Client: The site on Csm2, a CRISPR system protein from Cruoricaptor ignavus, is mostly helical and mixes nonpolar side chains with charged ones. How can a nanobody cover the greasy parts while accommodating the charges?

Target: MPTMTEMANDVKTKYFSQTFDNLLKLGDSEKAKDMDIDKTFKDIEGFIEYTYATNNPNRKQESITTHQLRNVFSKIVGVKEVSELKMIRPNLAYISARQSNKKAKEFMSFVDLLIQNVNSKEQLESFKKTMEAFVAYHKFHK

Starting nanobody: QVQLVESGGGLVQAEGSLRLSCLVSGDGFNSFLMGWYRQAPGKQREFVARILVLDYKTYADSVRGRFTISKDNSKKTLYLQMGSLQPEDTAVYYCRLVGFLDYWGQGTQVTVSS

Computed backbone of the complex, before any changes:
């Protein structure tokens, strides 16, 4: 069984190979000015499309649910400090370990990787914008 | 709580122009996605234009080059400048904000006569 770290790095390589760092710049126009914004948003959309999509309608239980997404987001929306964000990581690991759904595990593992890379208040605000983007693209494809 | 109030719709001759406005009250104006959708009689609601964070704008193919989305942060207002209007642009136009929550306005009627 792949670890959380292995699953997160696989997502990074598959979906964000050139754009991972951009996910922590979305709320900072100064740091985002040289970003390939078009590719960054396309990569986000592609990842979210993967997380909820199934090619077989009889296998919809293999995608991330609205409740799982809302549960993760509710823990993040009120965070004001980087240290508070880091304190969420044990809860994400617990939630991920209880998933039988591969895509839910991958999603939560990737969110944990993003949290690990948040080291400033500016990155915290950009991380929140990326989580909003995940919600927005999920709603587009429902 | 967030409220969206659209204005600027009406009757216009083909090839004319209109500007739609969406005034956002409450805390929703900085949502990840702000946009315009429309619904013509007997059709499904369809995407028209949206503006994302970092001023990233996208348009439906049917309106590209004719419509421009913009916003004014100081007035908390989203705009849709519609030019070269055609009868097929006739629809109710809706403002939408999407972030952690999803909000729709009540809509404004645009009617383009030939």
């Amino acid at each position: 069984m792949p670890t959380m770290t292995e699953m997160a790095n696989d997502v990074k390589t598959k979906y964000f190979s050139q754009t991972f760092d951009n996910l922590l710049k979305l709320g900072d126009s100064e740091k985002a000015k040289d970003m390939d914004i078009d590719k960054t948003f396309k990569d986000i959309e592609g990842f979210i499309e993967y997380t909820y999509a199934t090619n077989n309608p009889n296998r919809k239980q293999e995608s991330i649910t609205t409740h799982q997404l809302r549960n993760v987001f509710s823990k993040i929306v009120g965070v004001k400090e980087v240290s508070e964000l880091k304190m969420i990581r044990p809860n994400l690991a617990y939630i991920s370990a209880r998933q039988s759904n591969k895509k839910a595990k991958e999603f939560m593992s990737f969110v944990d990787l993003l949290i690990q890379n948040v080291n400033s208040k500016e990155q915290l605000e950009s991380f929140k914008k990326t989580m909003e983007a995940f919600v927005a693209y999920h709603k587009f494809h429902k | 709580q967030v409220q969206l109030v659209e204005s600027g719709g009406g009757l216009v001759q083909a090839e004319g122009s209109l500007r739609l406005s969406c005034l956002v009250s409450g805390d929703g104006f900085n949502s990840f996605l702000m946009g315009w959708y429309r619904q013509a009689p007997g059709k499904q609601r369809e995407f028209v234009a949206r503006i994302l964070v970092l001023d990233y704008k996208t348009y439906a193919d049917s309106v590209r080059g004719r419509f421009t989305i913009s916003k004014d942060n100081s007035k908390k207002t989203l705009y849709l400048q519609m030019g070269s209007l055609q009868p097929e642009d006739t629809a109710v136009y809706y403002c939408r904000l999407v972030g952690f929550l999803d909000y729709w306005g009540q809509g404004t009627q645009v009617t383009v006569s030939s």

Consultant: We can compare each change with the template, the best design so far. All structures and binding outcomes here are predictions, with no experiments behind them. Numbering runs sequentially along each chain, without an antibody scheme.

Client: Take Asn30→Ala in CDR1, where the asparagine's backbone hydrogen-bonds to target Lys129.

Consultant: Predicted binding is much weaker, so Asn30 stays. No reliable bound arrangement emerges. Alanine has the same backbone groups, so that bond alone doesn't explain the loss.

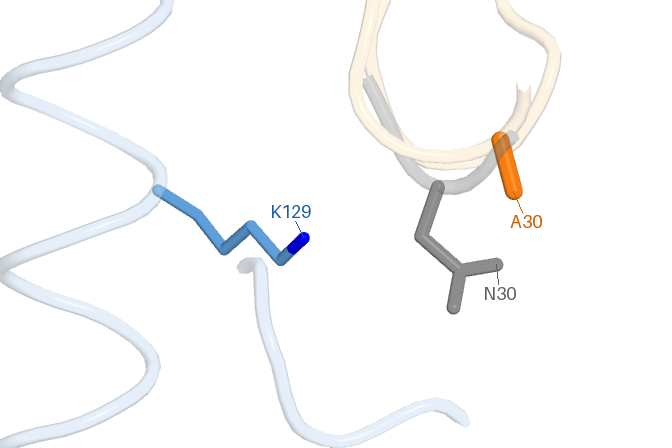
Asn30→Ala beside target Lys129, with the old side chain gray, the new one orange and target residues blue. These views use one predicted model apiece and draw its polar contacts as dashes; the description keeps to bonds found in a majority of the models.

Client: What about Val98→Ile in CDR3? The valine rests against target Ala136.

Consultant: This is predicted to be beneficial and enters the template. Isoleucine keeps that contact, and its extra carbon may fill the space better, even though binder Arg96 now approaches the like-charged target Lys139.

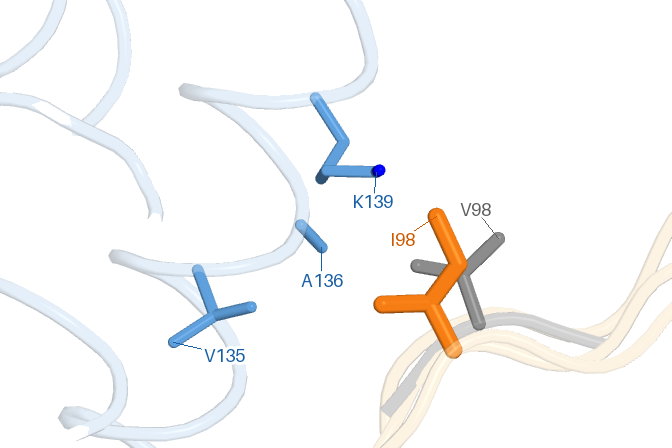
Val98→Ile with target Val135, Ala136 and Lys139.

Client: In CDR2, Leu54 touches target Leu26, Ser29, Ala32 and Ile37. How does Leu54→Tyr fare?

Consultant: Predicted affinity increases greatly, and the change is kept. Tyrosine retains those neighbors and hydrogen-bonds to the backbone of target Leu26, probably a good match for a nonpolar patch with a polar edge.

Shifts elsewhere may contribute: binder Tyr37 and Phe47 meet target Phe140, and binder Arg50 forms a salt bridge with target Glu45. Some contacts disappear, including binder Asn30's hydrogen bond.

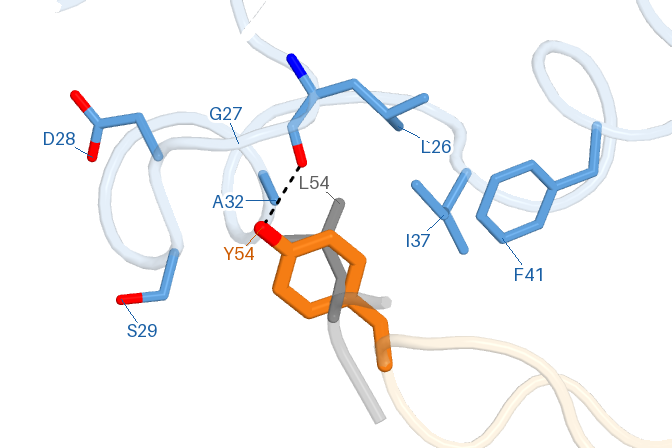
Leu54→Tyr with target Leu26, Ser29, Ala32, Ile37 and Phe41.

Client: And Gly99→Leu in CDR3? The glycine only grazes target Glu132, Val135 and Ala136.

Consultant: The design is predicted to bind far worse and is set aside. It has no dependable placement on the target, so I can only infer that the loop needs glycine's small size or flexibility.

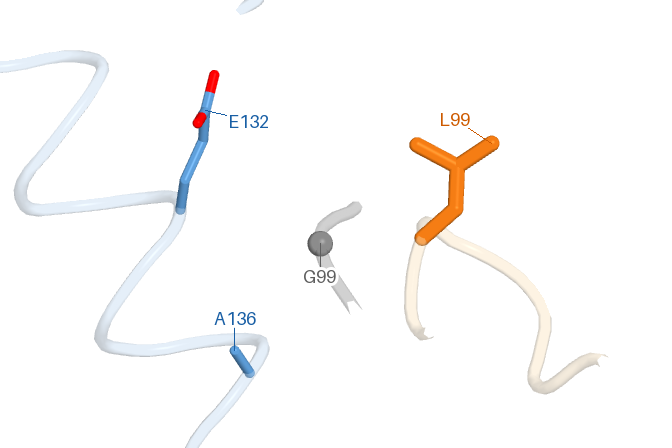
Gly99→Leu with target Glu132 and Ala136.

Client: Leu33 in CDR1 leans on target Phe140. What does Leu33→Phe do?

Consultant: It is predicted to be strongly deleterious, so leucine remains. The ring reaches target Ala136 and Tyr137 as well as Phe140. That wider contact doesn't explain the result, though the bulk might crowd its neighbors.

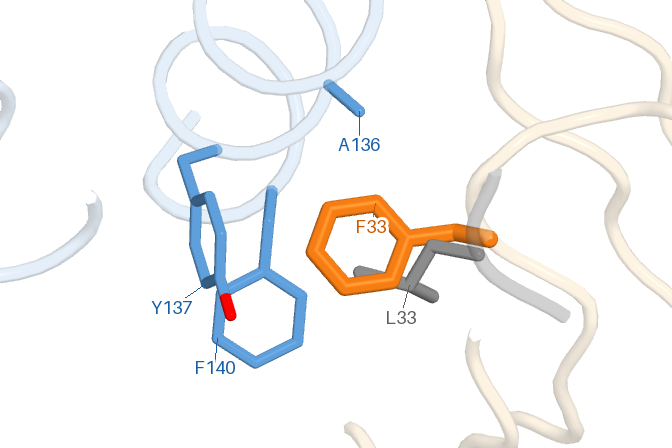
Leu33→Phe with target Ala136, Tyr137 and Phe140.

Client: What of Tyr54→Gln, replacing the ring that bonds to target Leu26 and lies against Leu26, Ser29, Ala32 and Ile37?

Consultant: Predicted affinity decreases sharply, and tyrosine stays. Glutamine preserves the hydrogen bond but loses the packing against Leu26 and Ile37, while binder Arg50 loses its salt bridge. The hydrogen bond appears insufficient without the ring's nonpolar surface.

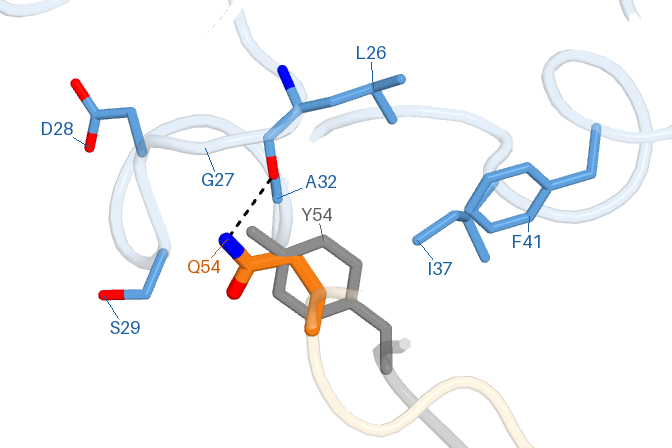
Tyr54→Gln with target Leu26, Ser29, Ala32 and Ile37.

Client: In CDR3, Phe100 now contacts target Phe73 and Glu132. What happens with Phe100→Trp?

Consultant: Predicted binding is stronger, and this becomes the template. Tryptophan keeps both contacts and adds target Val77, Lys128, Met131 and Val135, while its backbone hydrogen-bonds to Lys139. The larger ring system probably covers this largely hydrophobic patch more completely.

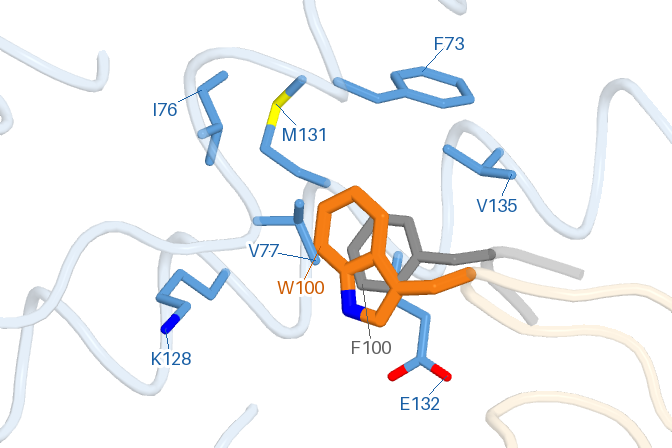
Phe100→Trp with target Phe73, Val77, Lys128, Met131, Glu132 and Val135.

Client: The next step is Val53→Trp + Tyr56→Ile in CDR2. Both old residues touch target Phe41, and the tyrosine also contacts and hydrogen-bonds to Asp38.

Consultant: The design is predicted to bind better, so both carry forward. Trp53 spans target Phe41, Lys129 and Glu132, while Ile56 meets target Ile37, Asp38 and Phe41. Broader packing, perhaps along the carbon stems of charged side chains, may outweigh the lost hydrogen bond. Neither change can be credited separately.

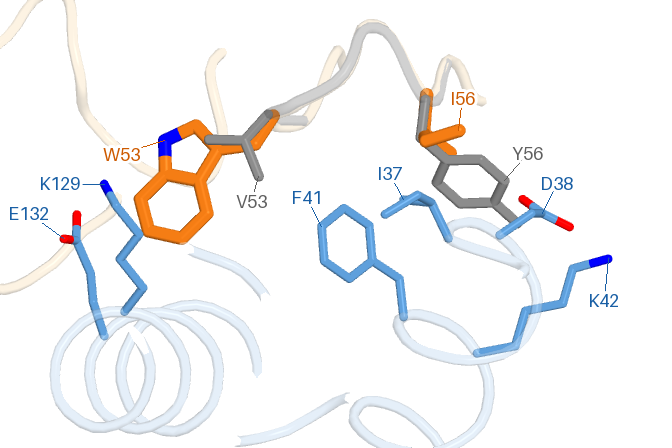
Val53→Trp + Tyr56→Ile with target Ile37, Asp38, Phe41, Lys129 and Glu132.

Client: Consider Arg50→Lys + Gly99→Gln. The CDR2 arginine pairs with target Glu45 and touches Phe140; the glycine skims target Glu132, Val135, Ala136 and Lys139.

Consultant: Predicted binding is far weaker, and neither is kept. Lysine still touches Phe140 but loses the salt bridge. Glutamine meets Glu132, and binder Trp100 loses its backbone hydrogen bond. Lysine's shorter reach, a disturbed CDR3, or both could be responsible.

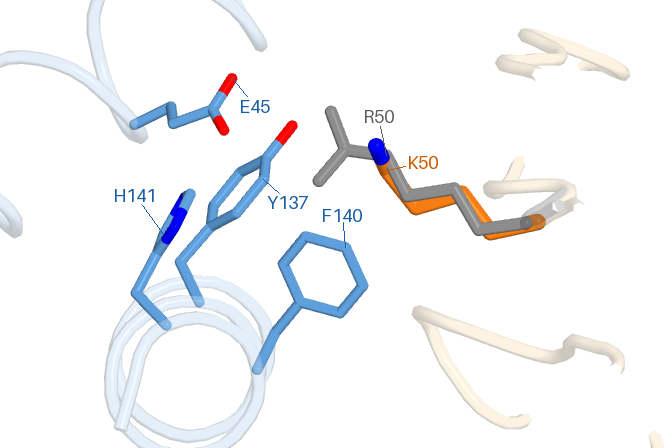
Arg50→Lys with target Glu45, Tyr137, Phe140 and His141.

Client: How about Phe32→Gly in CDR1? The ring sits among target Phe41, Glu132, Ala133, Ala136 and Tyr137, and the backbone hydrogen-bonds to Glu132.

Consultant: Predicted affinity decreases greatly, leaving the template as it is. Glycine merely brushes Glu132, and binder Leu33 loses target Phe140. Removing the ring likely leaves a hollow in the middle of the interface.

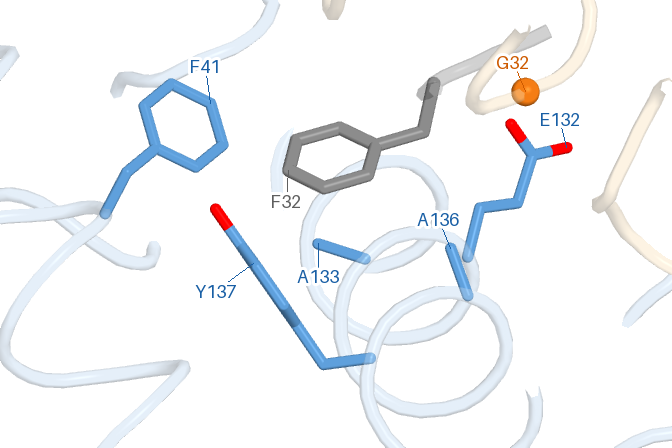
Phe32→Gly with target Phe41, Glu132, Ala133, Ala136 and Tyr137.

Client: And Trp53→Leu + Arg96→Gln? The tryptophan covers target Phe41, Lys129 and Glu132, while the CDR3 arginine hardly reaches Lys139 and Phe140.

Consultant: The pair is predicted to be highly deleterious and is dropped. Leucine keeps only Lys129, and glutamine makes no lasting contact. Lost aromatic coverage is a plausible cause, but this step cannot separate it from the arginine's removal.

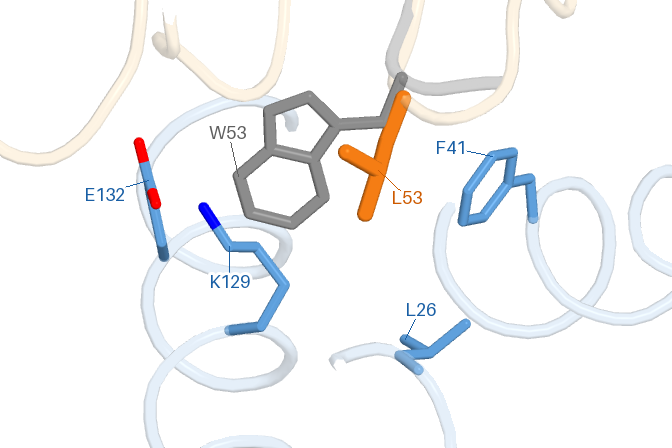
Trp53→Leu with target Leu26, Phe41, Lys129 and Glu132.

Client: Leu101 in CDR3 makes only glancing contact with target Lys139. What follows from Leu101→Arg?

Consultant: The change is predicted to be neutral, and the template keeps leucine. Arginine has the same marginal contact, suggesting that this side chain contributes little to the interface.

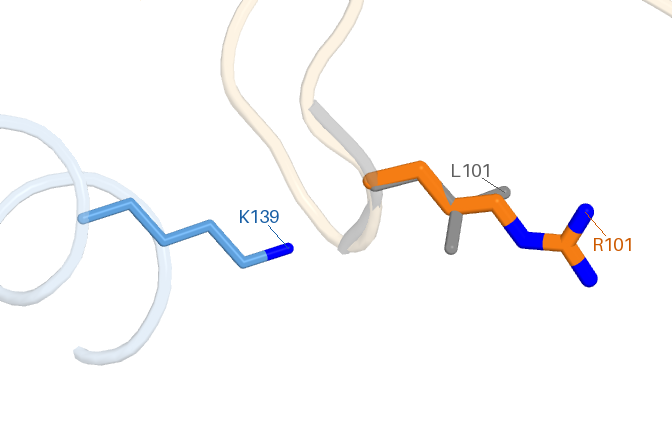
Leu101→Arg with target Lys139.

Client: What about Phe32→Trp, at the ring surrounded by target Phe41, Glu132, Ala133, Ala136 and Tyr137?

Consultant: It is predicted to bind much worse, so phenylalanine remains. Tryptophan finds no consistent contact, binder Leu33 and Phe47 leave target Phe140, and binder Arg50's salt bridge breaks. Together with the glycine result, this suggests a pocket sized for phenylalanine.

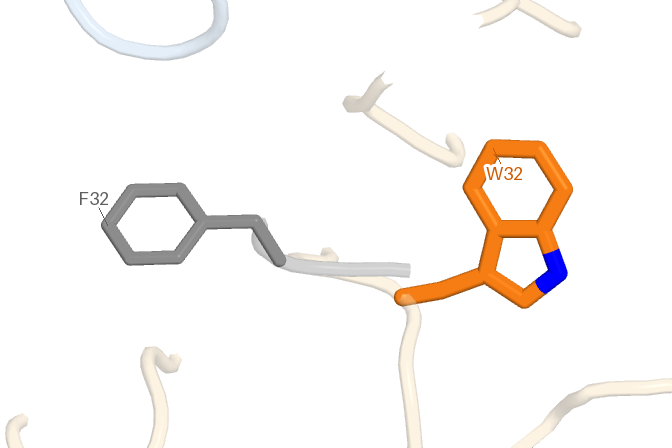
Phe32→Trp, with the old binder overlaid on the new pose and no target residue near enough to draw.

Client: Binder Tyr54 now touches target Ala32, Ile37 and Phe41 and still bonds to Leu26's backbone. How does Tyr54→Ser compare?

Consultant: Predicted binding is weaker, and serine is not adopted. It retains only Phe41, probably being too short to cover the patch or bring its hydroxyl to Leu26.

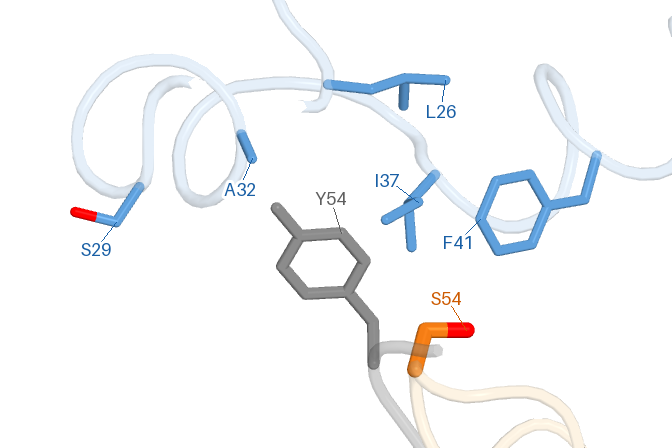
Tyr54→Ser with target Leu26, Ala32, Ile37 and Phe41.

Client: And Trp100→Asn + Asp102→Tyr in CDR3? The tryptophan contacts target Phe73, Val77, Met131, Glu132 and Val135, with a backbone bond to Lys139, which the aspartate scarcely touches.

Consultant: Predicted affinity decreases, so the template stands. Asparagine touches target Phe73 and Glu132 and makes backbone hydrogen bonds to Arg70 and Glu132, while tyrosine lies against Val135 and Lys139. These gains may not replace the lost hydrophobic coverage, although the two changes' effects cannot be separated.

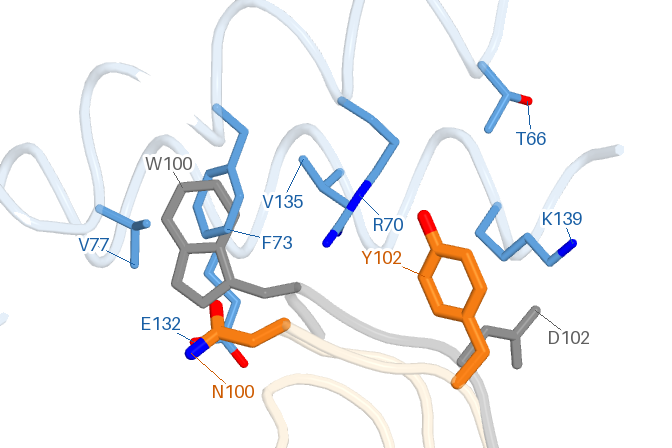
Trp100→Asn + Asp102→Tyr with target Arg70, Phe73, Val77, Glu132, Val135 and Lys139.

Client: Which design comes out best overall?

Consultant: The one carrying Val53→Trp + Leu54→Tyr + Tyr56→Ile + Val98→Ile + Phe100→Trp. It is predicted to bind far better than the start, with a confidently modelled interface.

Final nanobody: QVQLVESGGGLVQAEGSLRLSCLVSGDGFNSFLMGWYRQAPGKQREFVARILWYDIKTYADSVRGRFTISKDNSKKTLYLQMGSLQPEDTAVYYCRLIGWLDYWGQGTQVTVSS

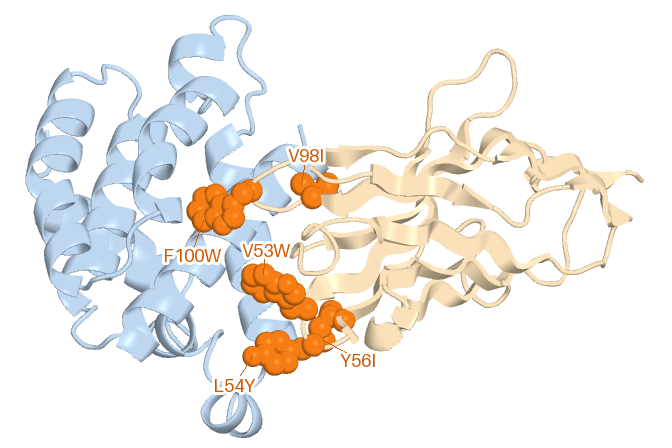
The final complex, with the target pale blue, the binder pale orange and side chains that differ from the start as orange spheres.

Client: So what does this target want from a binder?

Consultant: The predictions favor aromatic side chains sized to their patches. Binder Phe32 fits between target Phe41 and Tyr137, and binder Trp100 covers the area around target Phe73, Val77 and Met131. Binder Tyr54 supplies both a ring and a hydrogen bond to the target backbone.

Around these, they favor binder Trp53 and Ile56 together over target Phe41, and Ile98, Leu33 and framework Phe47 against target Phe140. Binder Arg50 adds a long, positive partner for target Glu45.

They favor keeping binder Asn30 and Gly99, whereas position 101 accepts leucine or arginine. They argue against polar replacements lacking the ring at 54, and possibly at 100, against glycine or tryptophan at 32, and against extra bulk at 33 or 99.